# Designing a nanobody against an RNA polymerase alpha domain

The target is the C-terminal domain of the RNA polymerase alpha chain from Thermomonospora echinospora.

Target sequence: MESQSPPLTRDCPLVCLTPSRRIINPLRHYLKGEGVHEPTVGDVLWLWQDDKLQDVRNLGPDAIKQIFTILMAAGLIHRHHNQG

Starting nanobody, numbered sequentially rather than by an antibody scheme: QVQLQESGGGLVQPGGSLRLSCAASGTTISIHTMGWYRQAPGKERELVASINRYGLILYAESVEGRFTISRDNVKNTLYLQMNSLKPEDTAMYYCRDGRTDSWGQGTQVTVSS

This is the structural model for those sequences.
């Protein structure tokens, strides 16, 4: 099991998100089509904000859930905690 | 046609609280990524908080622990509870539907002694 010593940050290149080419390659391809040629983890958060992750071809629901799991583990996104 | 109407802004003392509301029509917020953004004079609009259809939330670092985004799917309304307000939170606050790229007209929050 490889460990990732440095924390995952928004400025880290996209490949920092995961070693899985099944996830990285569709994201890279989509972002290149959007004019982003050196994508970062922050660009994935932009896809989130624009509600475009489900638009990424060859990125299925399980891959999207894995992305969310990775981002939560890194502290970049959170489970909804305030239920009022 | 998507319409987003913010409310709940106002003048508040530092350390105070406000709750913003965004009533939505023409869209179903429970299945879109919804967000609050803010813009202070002379600054670019920045994300404050967003929530996706799965209930996963992204906060700006500057508001984490103080602000809480939530929604009422029956009322189709997005909320931002803002606690421990600081002068640097002063801005116009906007509701956004990320899927349709629709924006409200904004509600002003002013934190000043």
């Amino acid at each position: 099991m490889e460990s990732q010593s440095p924390p995952l940050t928004r400025d880290c290149p996209l490949v920092c998100l995961t070693p899985s080419r099944r996830i990285i390659n569709p994201l890279r391809h989509y972002l290149k089509g959007e004019g982003v040629h050196e994508p970062t983890v922050g660009d994935v958060l932009w896809l989130w904000q624009d509600d475009k992750l489900q638009d990424v071809r060859n990125l299925g629901p399980d891959a999207i859930k894995q992305i969310f799991t990775i981002l939560m583990a890194a502290g970049l996104i959170h489970r909804h905690h305030n239920q009022g | 046609q998507v319409q987003l109407q913010e409310s709940g802004g106002g003048l508040v003392q530092p350390g105070g609280s406000l709750r913003l509301s965004c009533a939505a029509s023409g869209t179903t917020i429970s299945i879109h990524t919804m967000g609050w953004y803010r813009q202070a004079p002379g600054k670019e609009r920045e994300l404050v908080a967003s929530i996706n259809r799965y209930g996963l939330i992204l906060y700006a670092e500057s508001v984490e622990g103080r602000f809480t985004i939530s929604r009422d799917n029956v009322k189709n309304t997005l909320y931002l509870q803002m606690n421990s307000l600081k002068p640097e939170d002063t801005a116009m606050y906007y509701c956004r539907d990320g899927r349709t790229d629709s924006w409200g007209q904004g509600t002003q929050v002013t934190v000043s002694s």

Every structure and every shift in binding described here is a prediction, not a measurement.

## 1. L58R

Problem: Binder L58, in CDR2, rests against target L45, W48, Q49 and I77. What happens if it becomes arginine?

Solution: Predicted binding is greatly reduced, and the mutant cannot be placed reliably. The largely nonpolar patch probably accommodates a charge poorly in this setting. The starting design remains the current lead.

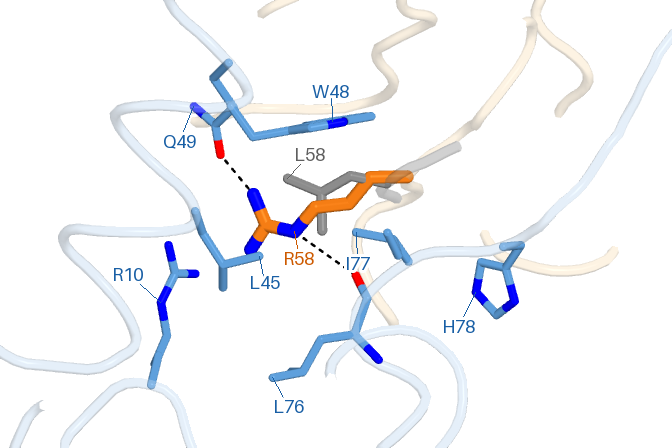
L58R near target L45, W48 and I77, with the old side chain gray, the new one orange and target residues blue. Dashes in these pictures mark polar contacts in a single prediction; the text follows the consensus of the predictions, so the two can differ.

## 2. R99F

Problem: In CDR3, binder R99 forms a salt bridge with target D55, lies against D51 and hydrogen-bonds to its backbone. How does phenylalanine compare?

Solution: The calculation disfavors it, and the binding mode is uncertain. An aromatic ring can supply neither polar link, which likely explains the loss.

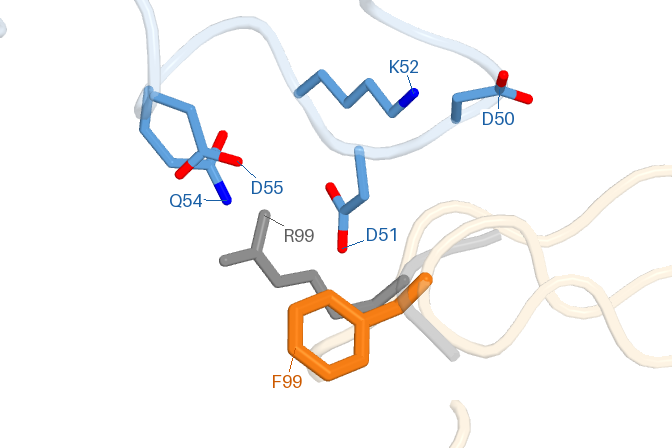
R99F near target D51 and D55.

## 3. R99K

Problem: What if binder R99 becomes lysine, keeping a positive charge beside target D51 and D55?

Solution: This too is expected to reduce affinity, and no dependable complex emerges. Charge alone seems insufficient; arginine's reach and branched hydrogen-bonding group may let it engage both aspartates.

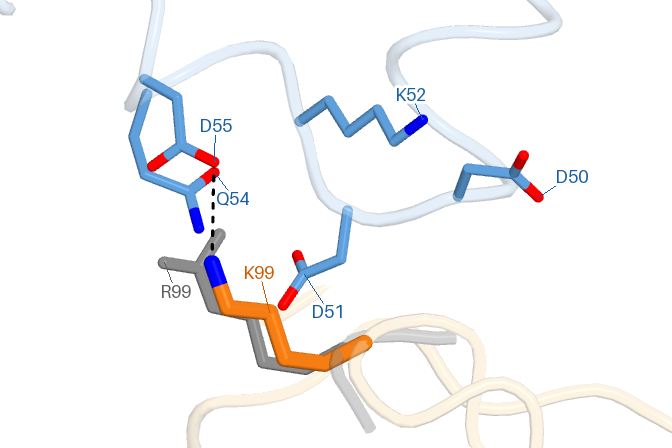
R99K beside target D51 and D55.

## 4. H32E, L56F, L58E and R99H

Problem: Binder H32 grazes target D51, L56 contacts target W48, F68, M72, I77 and R79, L58 covers the neighboring patch, and R99 pairs with target D55. How do these four changes fare together?

Solution: They are strongly disfavored by the calculation, with no trustworthy structure. Charge at 58 and the loss of R99 are plausible causes, but no change is isolated.

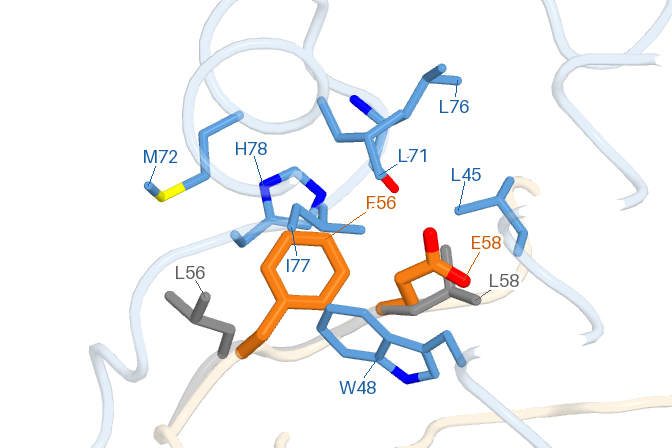
L56F and L58E, laid onto the earlier design's pose, near target W48, M72 and I77.

## 5. Y54F

Problem: Binder Y54, in CDR2, leans on target F68. Does removing its hydroxyl matter?

Solution: Predicted binding is improved, and this mutant becomes the current lead. F54 still meets target F68, so the contacts offer no clear explanation. A less polar ring may simply suit that hydrophobic neighbor.

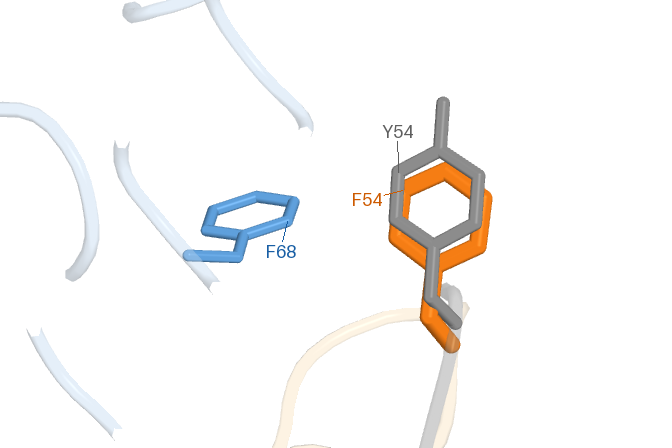
Y54F beside target F68.

## 6. I57Y

Problem: In CDR2, binder I57 shares a backbone hydrogen bond with target H78 and touches H80. What does tyrosine do here?

Solution: It is disfavored by the calculation. Y57 keeps both interactions and adds packing against target H78 and R79, but binder Y37 loses its hydrogen bond to target Q49. The ring may shift the binder at a cost elsewhere.

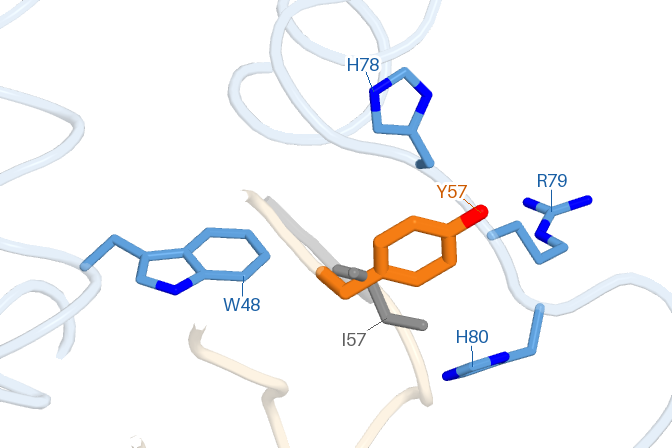
I57Y near target H78, R79 and H80.

## 7. G98A

Problem: Binder G98, in CDR3, only brushes target Q49, D50 and D51. What follows from adding a methyl group?

Solution: The change is expected to reduce affinity sharply. Yet A98 now meets target D50, and binder I57 and Y59 gain packing against target H78. These added contacts do not explain the loss.

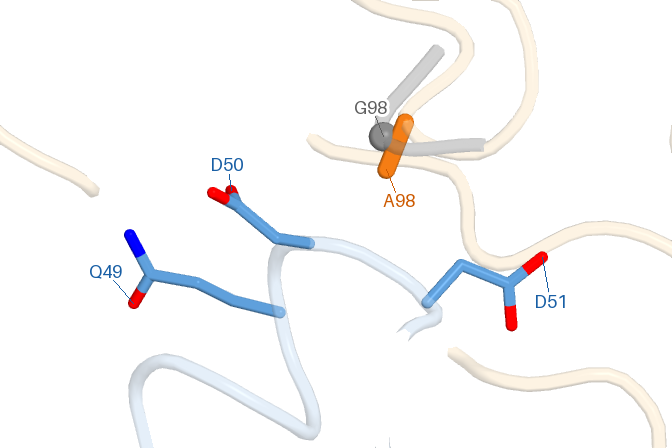
G98A near target Q49, D50 and D51.

## 8. I29V, T33S, G98A and T100R

Problem: Binder I29 and T100 have no lasting target contact, and G98 has little. Binder T33, in CDR1, nestles against target W48, Q49 and D51. What comes of changing all four?

Solution: Predicted binding is much reduced, and the mutant's placement is unclear. G98A is a suspect given its result alone, though the others may contribute.

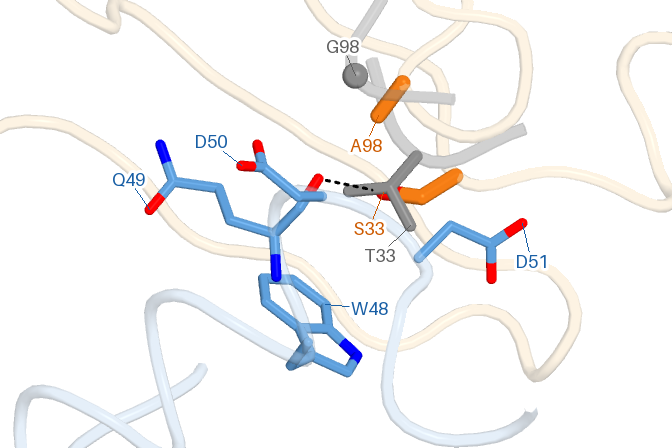
T33S and G98A near target W48, Q49, D50 and D51.

## 9. L58R

Problem: With Y54F in place, binder L58 contacts target L45, Q49 and I77. How does arginine fare now?

Solution: The calculation again strongly disfavors it and finds no reliable arrangement. Y54F apparently does little to help this patch accept a charge.

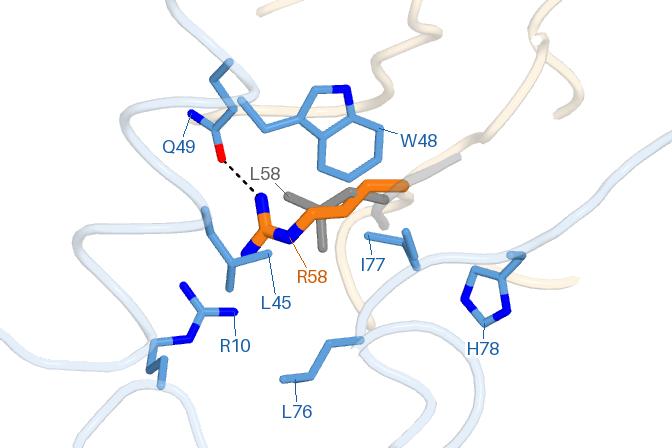
L58R near target L45, Q49 and I77.

## 10. T33S

Problem: Besides its packing, binder T33 hydrogen-bonds to target D51 and the backbone of W48. What happens with serine, which keeps the hydroxyl and omits the methyl?

Solution: Predicted binding is greatly reduced, leaving no dependable structure. The methyl probably fills space and orients the hydroxyl. This change may also have contributed in mutant 8.

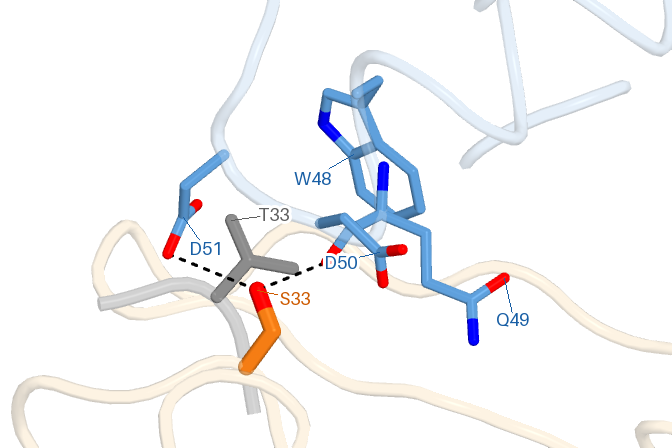
T33S near target W48, Q49 and D51.

## 11. I57V

Problem: Binder I57 lies against target H80 and bonds to the H78 backbone. What is the effect of shortening it to valine?

Solution: The change is expected to enhance affinity, and it joins Y54F in the current lead. V57 retains both interactions and also packs against target H78, while binder T33 gains a backbone hydrogen bond to target D51. The smaller side chain may let the binder settle closer.

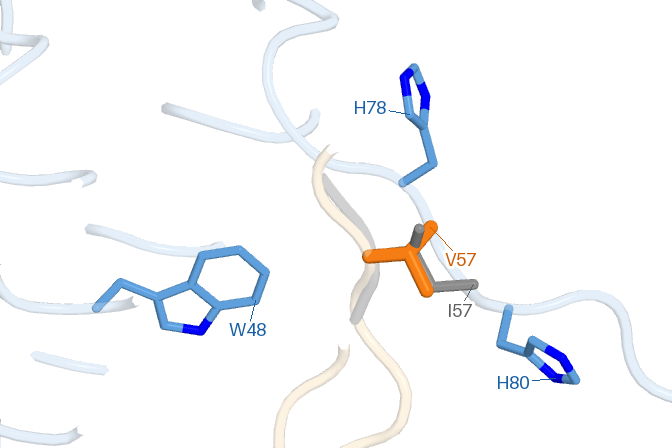
I57V near target H78 and H80.

## 12. L58R

Problem: Next to V57, binder L58 touches target W48, Q49 and I77. What does arginine do in this background?

Solution: Predicted binding is reduced, though less severely than before. R58 lies along target L45, W48 and I77 and hydrogen-bonds to the L76 backbone. Its charge approaches target R10, and repulsion may outweigh the new bond.

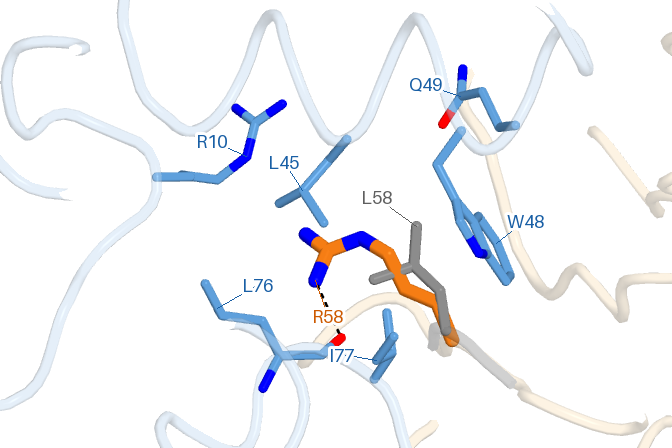
L58R near target R10, W48, L76 and I77.

## 13. G98A

Problem: Binder G98 still skims target Q49, D50 and D51. How does alanine fare with V57 present?

Solution: It is disfavored by the calculation, less heavily than in mutant 7. A98 again contacts target D50, which does not explain the result. Glycine's backbone freedom may matter in this background.

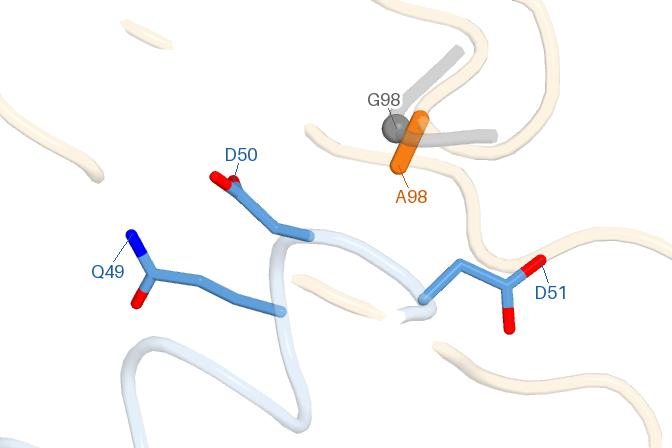
G98A beside target Q49, D50 and D51.

## 14. S50G, G55N, L58R and G98A

Problem: In CDR2, binder S50 grazes target W48, G55 shares a backbone hydrogen bond with target H80, and L58 touches target W48, Q49 and I77. Binder G98 sits near target D50. What happens when all four change?

Solution: The combination is favored by the calculation and becomes the current lead. G50 lightly touches target W48 and Q49, N55 keeps the backbone bond, and A98 meets target D50. R58 lies along target L45, W48 and I77, still near R10, while binder Y37 loses its bond to target Q49.

L58R and G98A each reduce predicted binding alone, so the effects are not additive. Removing the serine side chain may make room, or N55 may reshape the loop, but the contacts do not settle this and neither change is tested separately.

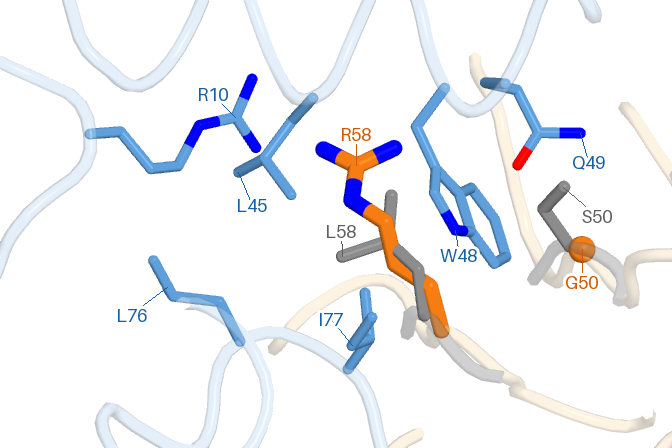
L58R and S50G near target R10, L45, W48 and I77.

## 15. G35L, L56F, V57I and R58K

Problem: Binder G35, in CDR1, scarcely reaches target Q49. Binder L56 contacts target F68, M72, I77 and R79, V57 meets target H78 and H80, and R58 covers target L45, W48 and I77. What do these changes do together?

Solution: They are expected to reduce affinity greatly, and no reliable complex results. Larger side chains at 35 and 56 could crowd the interface. L56F also appears in mutant 4, but never alone, so its role is uncertain.

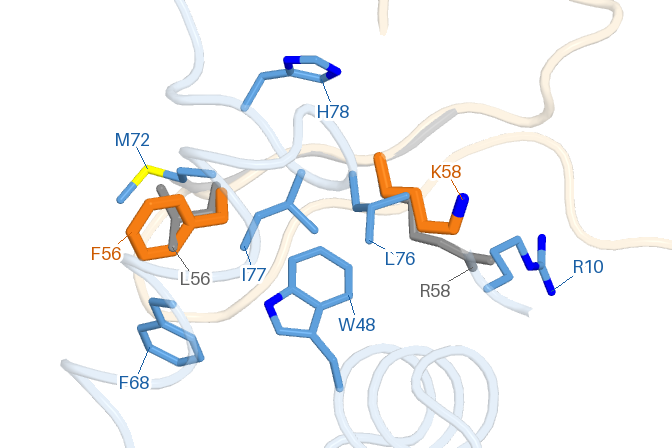
R58K and L56F, laid onto the earlier design's pose, near target W48, F68, M72 and I77.

## 16. V57Y

Problem: Binder V57 rests against target H78 and H80 and bonds to the H78 backbone. How does tyrosine compare?

Solution: Predicted binding is essentially unchanged, and the current lead keeps valine. Y57 preserves those contacts and reaches target R79, but binder N55 loses its backbone bond to target H80. As in mutant 6, extra packing seems to cost a hydrogen bond elsewhere.

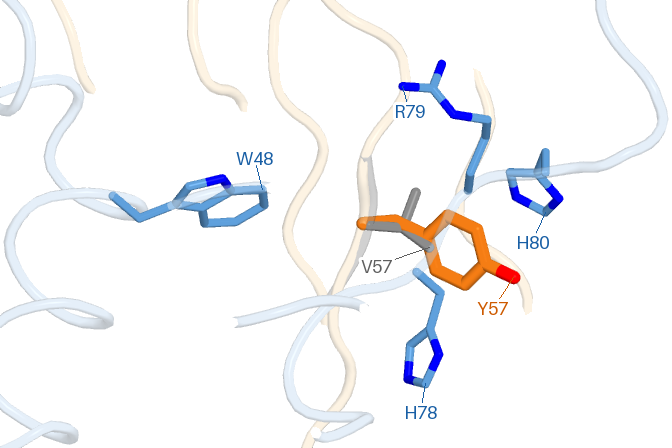
V57Y near target H78, R79 and H80.

## 17. Y59Q

Problem: Binder Y59, in CDR2, makes no persistent target contact. Does a change to glutamine matter?

Solution: The calculation disfavors it, so tyrosine stays. Q59 grazes target H78, and binder T33 gains packing against target W48. However, T33 loses its backbone bond to target D51, and binder E64 its bond to target H78. Y59 may support the interface indirectly.

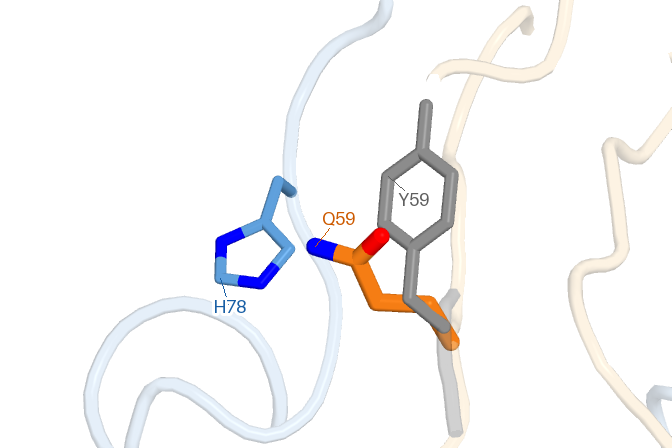
Y59Q near target H78.

## What this target wants from a binder

The best design is mutant 14, carrying S50G, Y54F, G55N, I57V, L58R and G98A. Its predicted binding is greatly improved over the start, and its interface is modelled with confidence.

Final sequence: QVQLQESGGGLVQPGGSLRLSCAASGTTISIHTMGWYRQAPGKERELVAGINRFNLVRYAESVEGRFTISRDNVKNTLYLQMNSLKPEDTAMYYCRDARTDSWGQGTQVTVSS

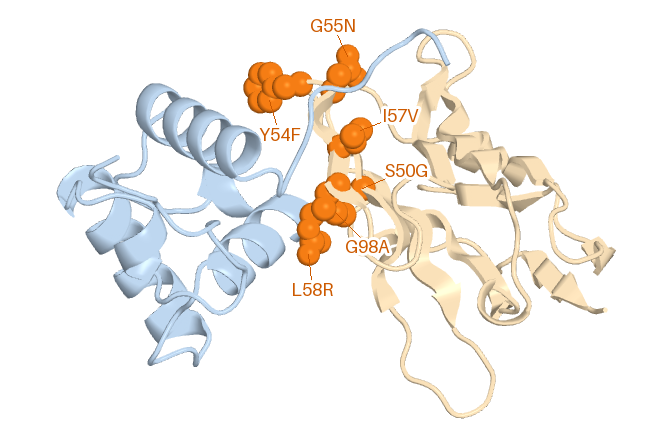
The final complex, with the target pale blue, the binder pale orange and side chains that differ from the start as orange spheres.

On the target's acidic side, the predictions favor arginine at binder position 99, facing target D51 and D55, and threonine at 33, against target Q49 and D51. Binder R96, never varied, adds a salt bridge to target D50.

On the hydrophobic side, they favor phenylalanine at 54 against target F68, with L56 retained against target F68, M72 and I77. A compact valine suits 57, while the backbones of binder 55 and 57 pair with target H80 and H78. Position 58 covers target L45, W48 and I77, where leucine is the safer choice: R58, like A98, is favored only in the combination that includes G50 and N55.

The predictions argue against even conservative swaps such as T33S and R99K, against trading Y59 for glutamine, and against adding bulk at 57 merely to gain contacts.